Engineer: A tyrosine on a helix of the target, a DUF5776 domain-containing protein from Levilactobacillus, lies against both chains of this antibody Fv.

The target is MKTTSGQTGYITANTNYVVNTYYQTNPKKIMVISDKGINAYRKVNLTSKVRHYRKGIVLKIKAIKQHGITTRLILTNGTYITANKTLVLKK

The starting design is VH: QVQLVQSGAEVKKPGSSVKVSCKASGYTFHNTLIHWVRQAPGQGLEWIGVILPVIDRIAYNQKFKGRATITADKSTSTAYMELSSLRSEDTAVYYCARIKVSDDDDNFLMDVWGQGTLVTVSS VL: QIQLTQSPSSLSASVGDRVTITCSASSSVYNMYWYQQKPGKAPKAWIYKTSNLESGVPSRFSGSGSGTDYTLTISSLQPEDFATYYCQQLNINGPTFGGGTKVEIK

Predicted starting complex, target first:
Amino acid sequence: MKTTSGQTGYITANTNYVVNTYYQTNPKKIMVISDKGINAYRKVNLTSKVRHYRKGIVLKIKAIKQHGITTRLILTNGTYITANKTLVLKK
Amino acid sequence: QVQLVQSGAEVKKPGSSVKVSCKASGYTFHNTLIHWVRQAPGQGLEWIGVILPVIDRIAYNQKFKGRATITADKSTSTAYMELSSLRSEDTAVYYCARIKVSDDDDNFLMDVWGQGTLVTVSS
Amino acid sequence: QIQLTQSPSSLSASVGDRVTITCSASSSVYNMYWYQQKPGKAPKAWIYKTSNLESGVPSRFSGSGSGTDYTLTISSLQPEDFATYYCQQLNINGPTFGGGTKVEIK
Repeated sequence: MKTTSGQTGYITANTNYVVNTYYQTNPKKIMVISDKGINAYRKVNLTSKVRHYRKGIVLKIKAIKQHGITTRLILTNGTYITANKTLVLKK
Repeated sequence: QVQLVQSGAEVKKPGSSVKVSCKASGYTFHNTLIHWVRQAPGQGLEWIGVILPVIDRIAYNQKFKGRATITADKSTSTAYMELSSLRSEDTAVYYCARIKVSDDDDNFLMDVWGQGTLVTVSS
Repeated sequence: QIQLTQSPSSLSASVGDRVTITCSASSSVYNMYWYQQKPGKAPKAWIYKTSNLESGVPSRFSGSGSGTDYTLTISSLQPEDFATYYCQQLNINGPTFGGGTKVEIK
């Protein structure tokens, strides 16, 4: 969501920071944009690495889940990846 | 080399505006968060706001909402911060800083900083 | 927004001394980040995610803490460690910084 000059007079910049940085709803499909790639993990806290995906790979997203102040994307195989928009971009 | 190079120092009168530029090189600009932080003489660091250029998403510290405007030009890899209705309390060094690129999801370190831009507001 | 209180605001110590800087958050945070700043220079990234040293940071530096209470420790102060140190947190409200701790060499 673009909130710059045309913004609707919104709440605190704080909620915009997390919302702007992490997906809040399932993007359905993402491309890895991180130069170092990303990992998929067995656990929601992004531990127990099971696979690495390089920049440019497109992944289908089954679901999204809250984790602390951020979110996680769940791949169709049930593994967890980052929901950080600096690392993955909705296609 | 990853580098953020800012525009030069400015002297401004109260009530005017200033626009500071921050040109990035040595990394993929559009998918990296750029923060703006200021430091008044002899004082600590104060966050102004942040932009994610790839999706043109901006967040502001509420203290600066309505006066600060943060933008980015992906074609020139340059971020901008404009502060309007300047007052003497806005005299500070203004920094741009990027968020560390990492495969860790929750790393929020500002790992590369621009050299700073002194803005002096005096009558 | 979460307020970060650094203590002390300034200190003087001798080369070789152990120095501890504290950063207390007004409410619990997940991690703390630290920056070193020398006069006339931009801040430098120093410690990330509470205890991890940035590349090039000497091993005499360490970070620790959890919840509301975090520390940066210099095990044996060196002349090049003269600087101001800032802590930083991030929550849903965006980043905030501590007021800084100025370290001076006697």

Analyst: That is target Y17, with numbering sequential along each chain, antibody included. All structures and binding effects here come from computation rather than measurement.

Engineer: What do heavy-chain H30T in CDR-H1 and light-chain I92R in CDR-L3 do?

Analyst: The variant is predicted to bind much more tightly and becomes the working design. Light-chain I92 rests against target V18 and I69, whereas the arginine's backbone hydrogen-bonds to target N16 and Y17. Heavy-chain T30 only grazes target T86, but its neighbor N31 gains bonds to target D35 and T86. Either mutation could be responsible.

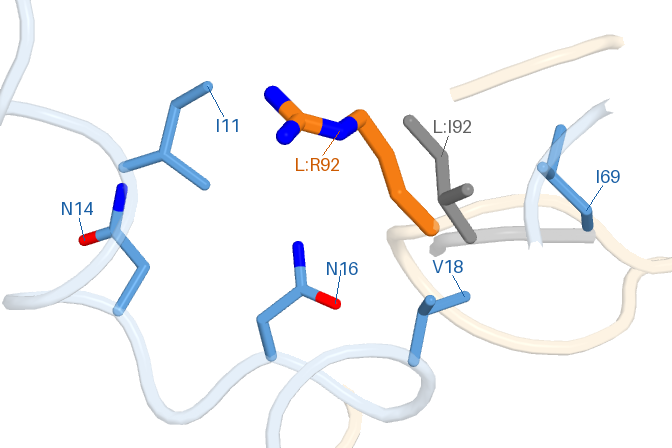
Light-chain I92R, old side chain gray and new orange, with target N16, V18 and I69 in blue. The close-ups each come from a single predicted structure, whose polar contacts are dashed; the description keeps to bonds found in a majority of the models.

Engineer: And heavy-chain R57E in CDR-H2 with light-chain N91D?

Analyst: Predicted affinity is lower, so neither is kept. The glutamate trades packing against target N20 for a salt bridge to K85, and the aspartate merely brushes target I69. Heavy-chain N31 loses its new bonds, which may outweigh the charge pairing.

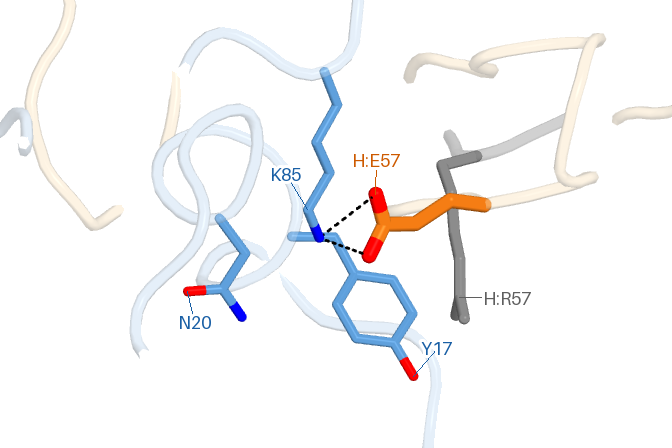
Heavy-chain R57E with target Y17, N20 and K85.

Engineer: What about heavy-chain D105Y in CDR-H3 with light-chain N93Q?

Analyst: That is predicted to bind more weakly. Heavy-chain D105 forms a salt bridge to target R72 and hydrogen bonds to Y22, T82 and A83. Tyrosine just skims target L46, suggesting this spot suits a compact carboxylate. The glutamine hardly reaches target Y17.

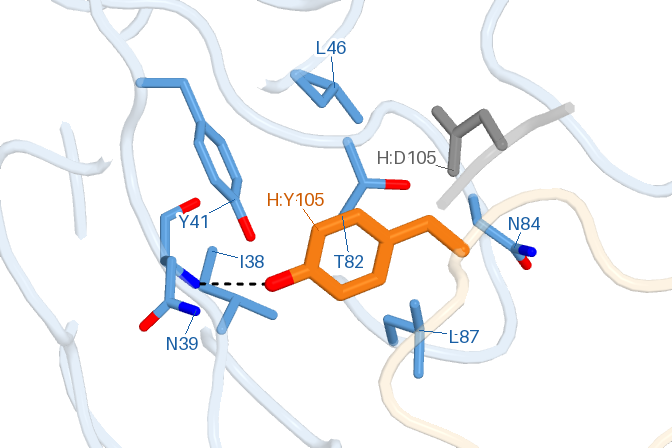
Heavy-chain D105Y with target Y41, L46 and T82.

Engineer: Heavy-chain N31Y, L33S and R57Q together?

Analyst: Predicted affinity falls sharply. The tyrosine bonds to target D35 but loses asparagine's bond to the target I33 backbone. Serine, probably too small, gives up leucine's packing against target Y17, T21 and T86. Glutamine still lies against target N20, so the CDR-H1 mutations are the likelier causes.

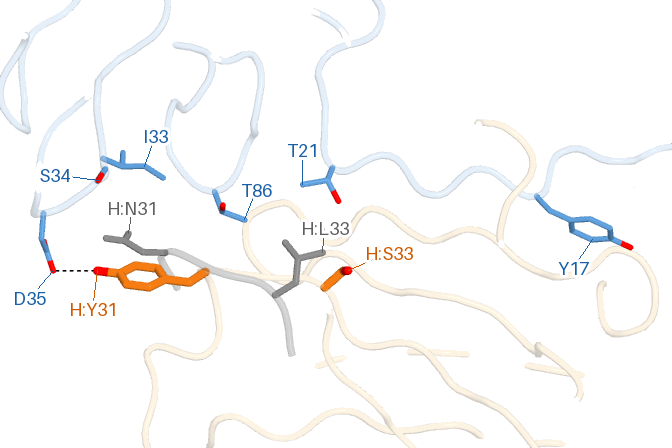
Heavy-chain N31Y and L33S with target Y17, T21, I33, D35 and T86.

Engineer: How do heavy-chain L33F and D105F fare?

Analyst: The variant is predicted to bind far more weakly. No reliable bound structure emerges, so contacts cannot explain it. Extra bulk and the missing charge are both plausible reasons.

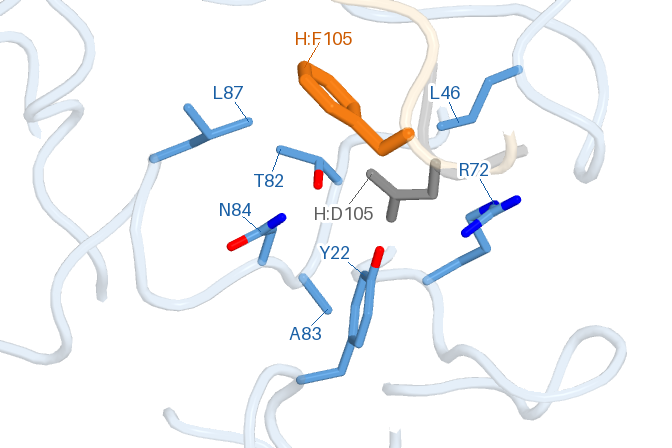
Heavy-chain D105F with target Y22, L46, R72 and T82.

Engineer: And heavy-chain N31T with H35V?

Analyst: Predicted affinity is much lower. Threonine lacks asparagine's bonds to the target backbone at I33 and D35, and valine scarcely meets target Y17, where histidine packs. Both replacements may be too short.

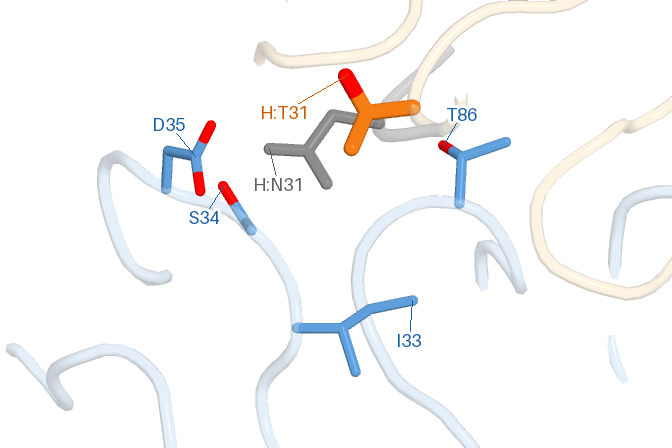
Heavy-chain N31T with target I33, D35 and T86.

Engineer: What happens with heavy-chain T28L and D104F?

Analyst: Binding is predicted to weaken. Phenylalanine settles against target Y41, where the aspartate only brushes target L46. But leucine has no hydroxyl to keep threonine's bond to target D35, and heavy-chain N31 loses its bond there too. The added packing apparently cannot compensate.

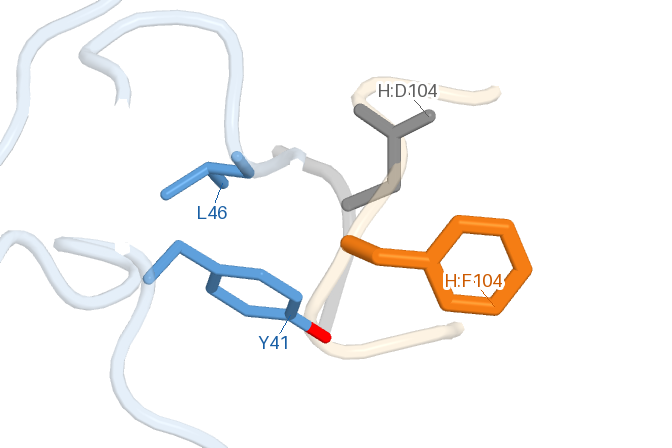
Heavy-chain D104F with target Y41 and L46.

Engineer: Heavy-chain V54L with D106T?

Analyst: This pair is predicted to bind much more weakly. In CDR-H2, leucine keeps valine's contact with target L89 but not T86. In CDR-H3, threonine forfeits a salt bridge to target R72. Heavy-chain N31 also loses bonds, so the cost could be shared.

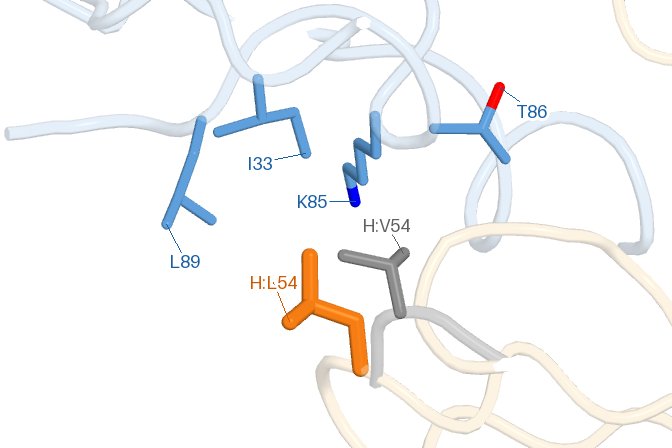
Heavy-chain V54L with target T86 and L89.

Engineer: What of heavy-chain T30V and light-chain N91L?

Analyst: Predicted affinity drops steeply. Leucine packs against target I69, which asparagine only grazes, while valine loses threonine's faint contact with target T86. The damage may be indirect, since heavy-chain N31 lets go of target D35 and T86, and heavy-chain L33 of target T21.

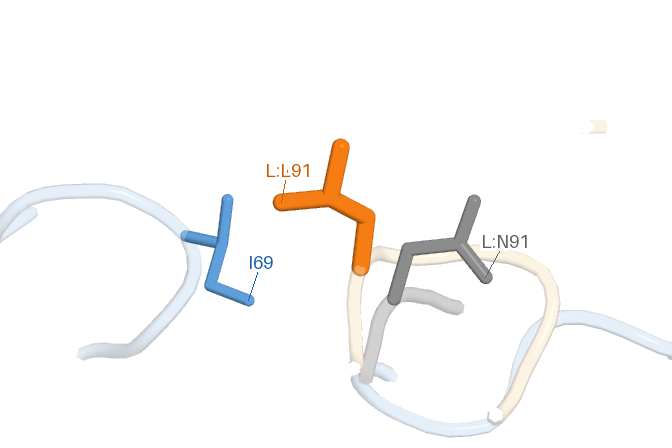
Light-chain N91L with target I69.

Engineer: And heavy-chain V54Y with D103Y?

Analyst: Predicted affinity is lower. Heavy-chain Y54 exchanges target T86 for I33. Heavy-chain Y103 spreads along target K36 through N39 and bonds to the K36 backbone, but drops aspartate's hydrogen bonds to target N39 and Y41. Broader contact seems no substitute for the original fit.

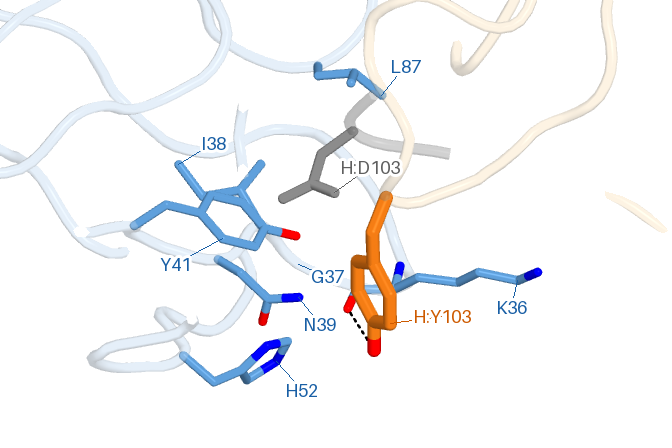
Heavy-chain D103Y with target K36, I38, N39 and Y41.

Engineer: What about heavy-chain L52I and I58T with light-chain L90V?

Analyst: The variant is predicted to bind more tightly, and all three enter the working design. Heavy-chain position 52 shifts from target K85 and T86 to N20 and T21, while the other two keep their contacts. Heavy-chain F108 and light-chain P95 now pack against target Y17, so the reshaped side chains may seat that helix better. Heavy-chain D103, meanwhile, slips away from target I38 and N39.

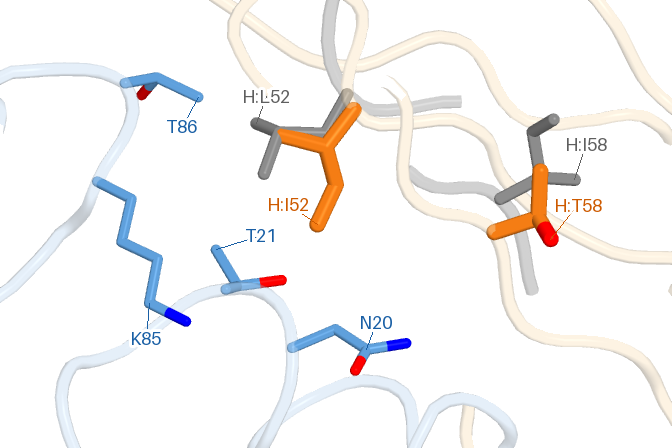
Heavy-chain L52I and I58T with target N20, T21, K85 and T86.

Engineer: And the reversal heavy-chain T58I, with light-chain V29T in CDR-L1?

Analyst: Predicted affinity is about the same, so the working design stands. Heavy-chain position 58 bonds to target N20 through its backbone with either side chain, and light-chain position 29 makes no lasting contact either way.

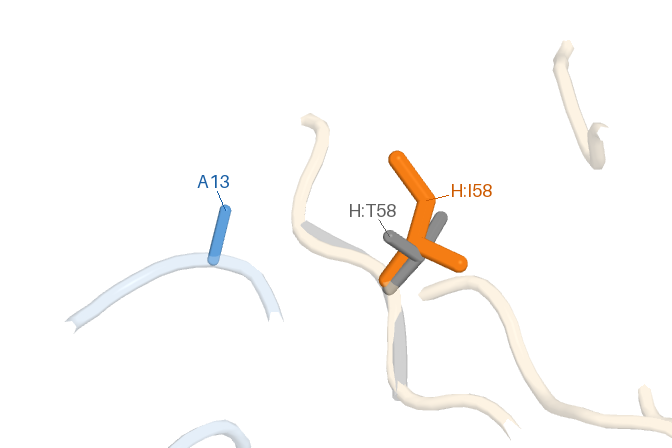
Heavy-chain T58I with target A13.

Engineer: Heavy-chain D103Y again, now with light-chain N91M?

Analyst: Predicted binding hardly changes. Tyrosine covers target K36, G37 and I38, and methionine leans on target I69. In this working design the aspartate contacts only target K36, so there may be less to lose by replacing it.

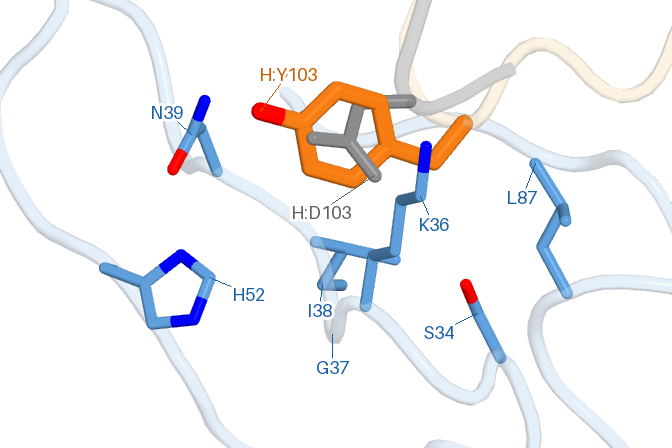
Heavy-chain D103Y with target K36, G37 and I38.

Engineer: How about heavy-chain V50A with light-chain R92K and P95I?

Analyst: The predicted affinity stays level. Alanine loses valine's contact with target Y17, while isoleucine packs there as proline does. Lysine preserves arginine's backbone bonds to target Y17 and V18. New contacts from heavy-chain D104 to target N39 and T82 may offset the loss.

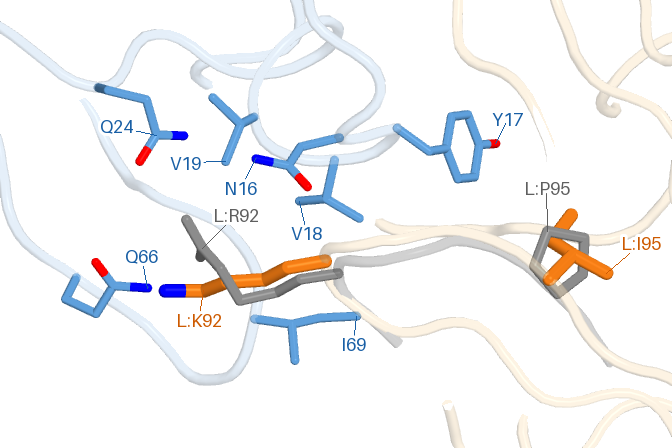
Light-chain R92K and P95I with target Y17, V18 and I69.

Engineer: Heavy-chain D106Y with light-chain Y30E?

Analyst: The variant is predicted to bind about as tightly. Tyrosine abandons aspartate's links to target T70 and R72. Glutamate retains the packing against target G68 and I69 and adds a bond to the I69 backbone. Either the effects cancel or that salt bridge to R72 is dispensable.

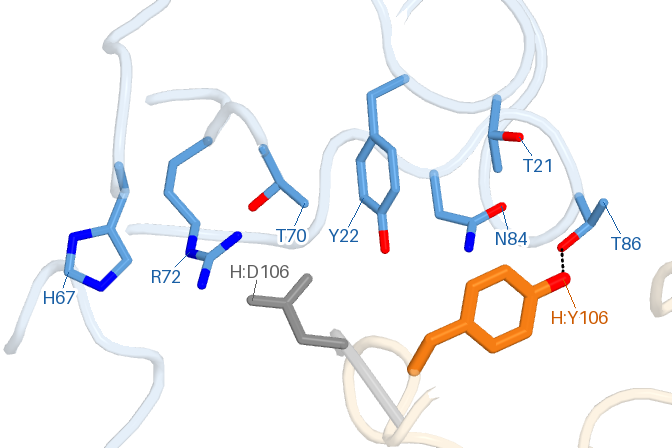
Heavy-chain D106Y with target Y22, T70 and R72.

Engineer: And heavy-chain N31K with A59N?

Analyst: Predicted affinity is far lower. Lysine swaps a bond to the target D35 backbone for a salt bridge, but also approaches target K55, which may repel it. The new asparagine adds contacts with target N16 and N20, yet light-chain P95 comes off target Y17.

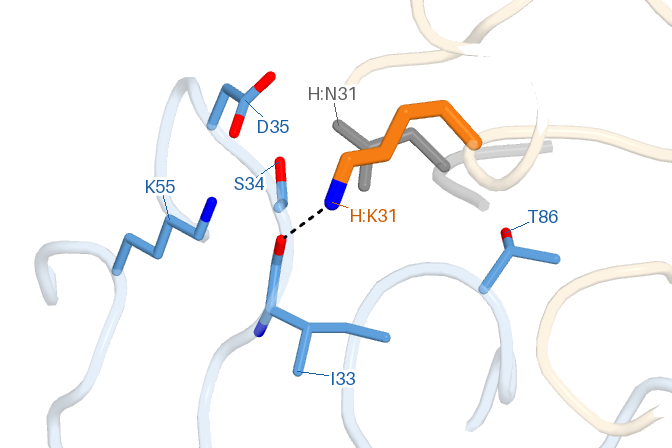
Heavy-chain N31K with target I33, D35 and K55.

Engineer: What do heavy-chain T30M and light-chain R92S give?

Analyst: Higher predicted affinity, so both join the working design. Methionine only grazes target T86, as threonine does. Serine keeps the backbone bond to target Y17 but sheds contacts with V18 and I69. Those contacts do not explain the gain, which may arise elsewhere: heavy-chain N31 gains a bond to target T86, and heavy-chain D103 recovers its bonds to target N39 and Y41.

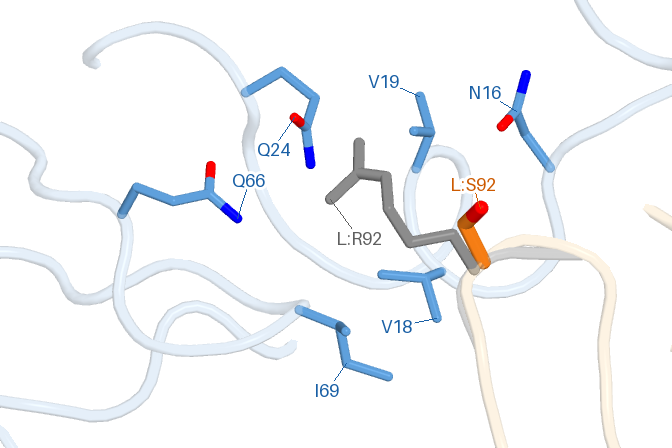
Light-chain R92S with target N16, V18 and I69.

Engineer: Heavy-chain T58H, D103L and D105L?

Analyst: That variant is predicted to bind far more weakly. Histidine keeps the backbone bond to target N20. The leucines lose the aspartates' polar links to target N39, Y41, R72, T82 and A83, probably because similar size cannot replace charge and hydrogen bonding.

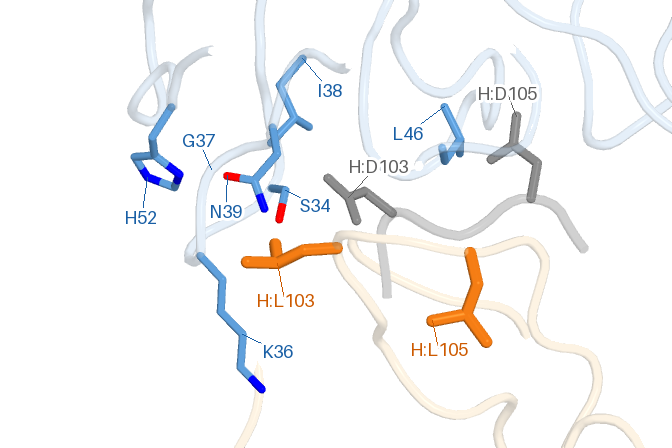
Heavy-chain D103L and D105L with target K36, N39 and L46.

Engineer: Which design comes out best?

Analyst: The one carrying heavy-chain H30M, L52I and I58T with light-chain L90V and I92S. It is predicted to bind much more tightly than the start, with a confidently modelled interface.

Its sequence is VH: QVQLVQSGAEVKKPGSSVKVSCKASGYTFMNTLIHWVRQAPGQGLEWIGVIIPVIDRTAYNQKFKGRATITADKSTSTAYMELSSLRSEDTAVYYCARIKVSDDDDNFLMDVWGQGTLVTVSS VL: QIQLTQSPSSLSASVGDRVTITCSASSSVYNMYWYQQKPGKAPKAWIYKTSNLESGVPSRFSGSGSGTDYTLTISSLQPEDFATYYCQQVNSNGPTFGGGTKVEIK

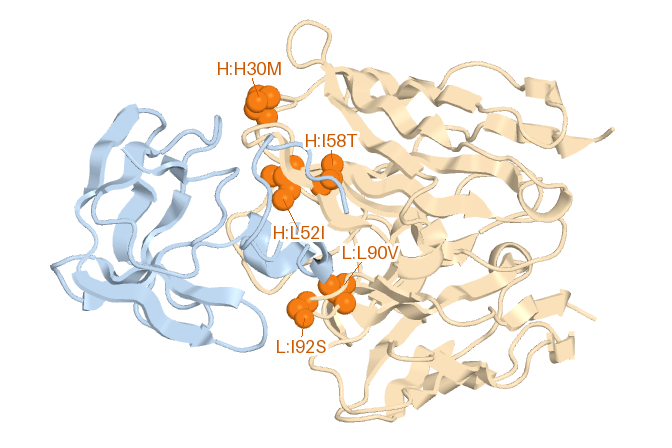
The final complex, target pale blue and binder pale orange, with side chains that differ from the start as orange spheres.

Engineer: So what does this target want from a binder?

Analyst: Mutations come in groups here, so individual preferences are inferences. The predictions favor compact polar anchors: heavy-chain D105 facing target R72 and T82, heavy-chain N31 and T28 around target D35, and heavy-chain D103 when it reaches target N39 and Y41. They favor enclosing target Y17 with mostly hydrophobic or ring-bearing side chains, namely heavy-chain L33, H35 and F108 and light-chain V90 and P95. Modest branched residues suit heavy-chain positions 52 and 54.

Heavy-chain 58 and light-chain 92 bond through their backbones and accept varied side chains. The predictions argue against hydrophobic replacements for heavy-chain D105, resizing heavy-chain L33, enlarging heavy-chain V54, or giving up the bonds of heavy-chain N31, even for a salt bridge.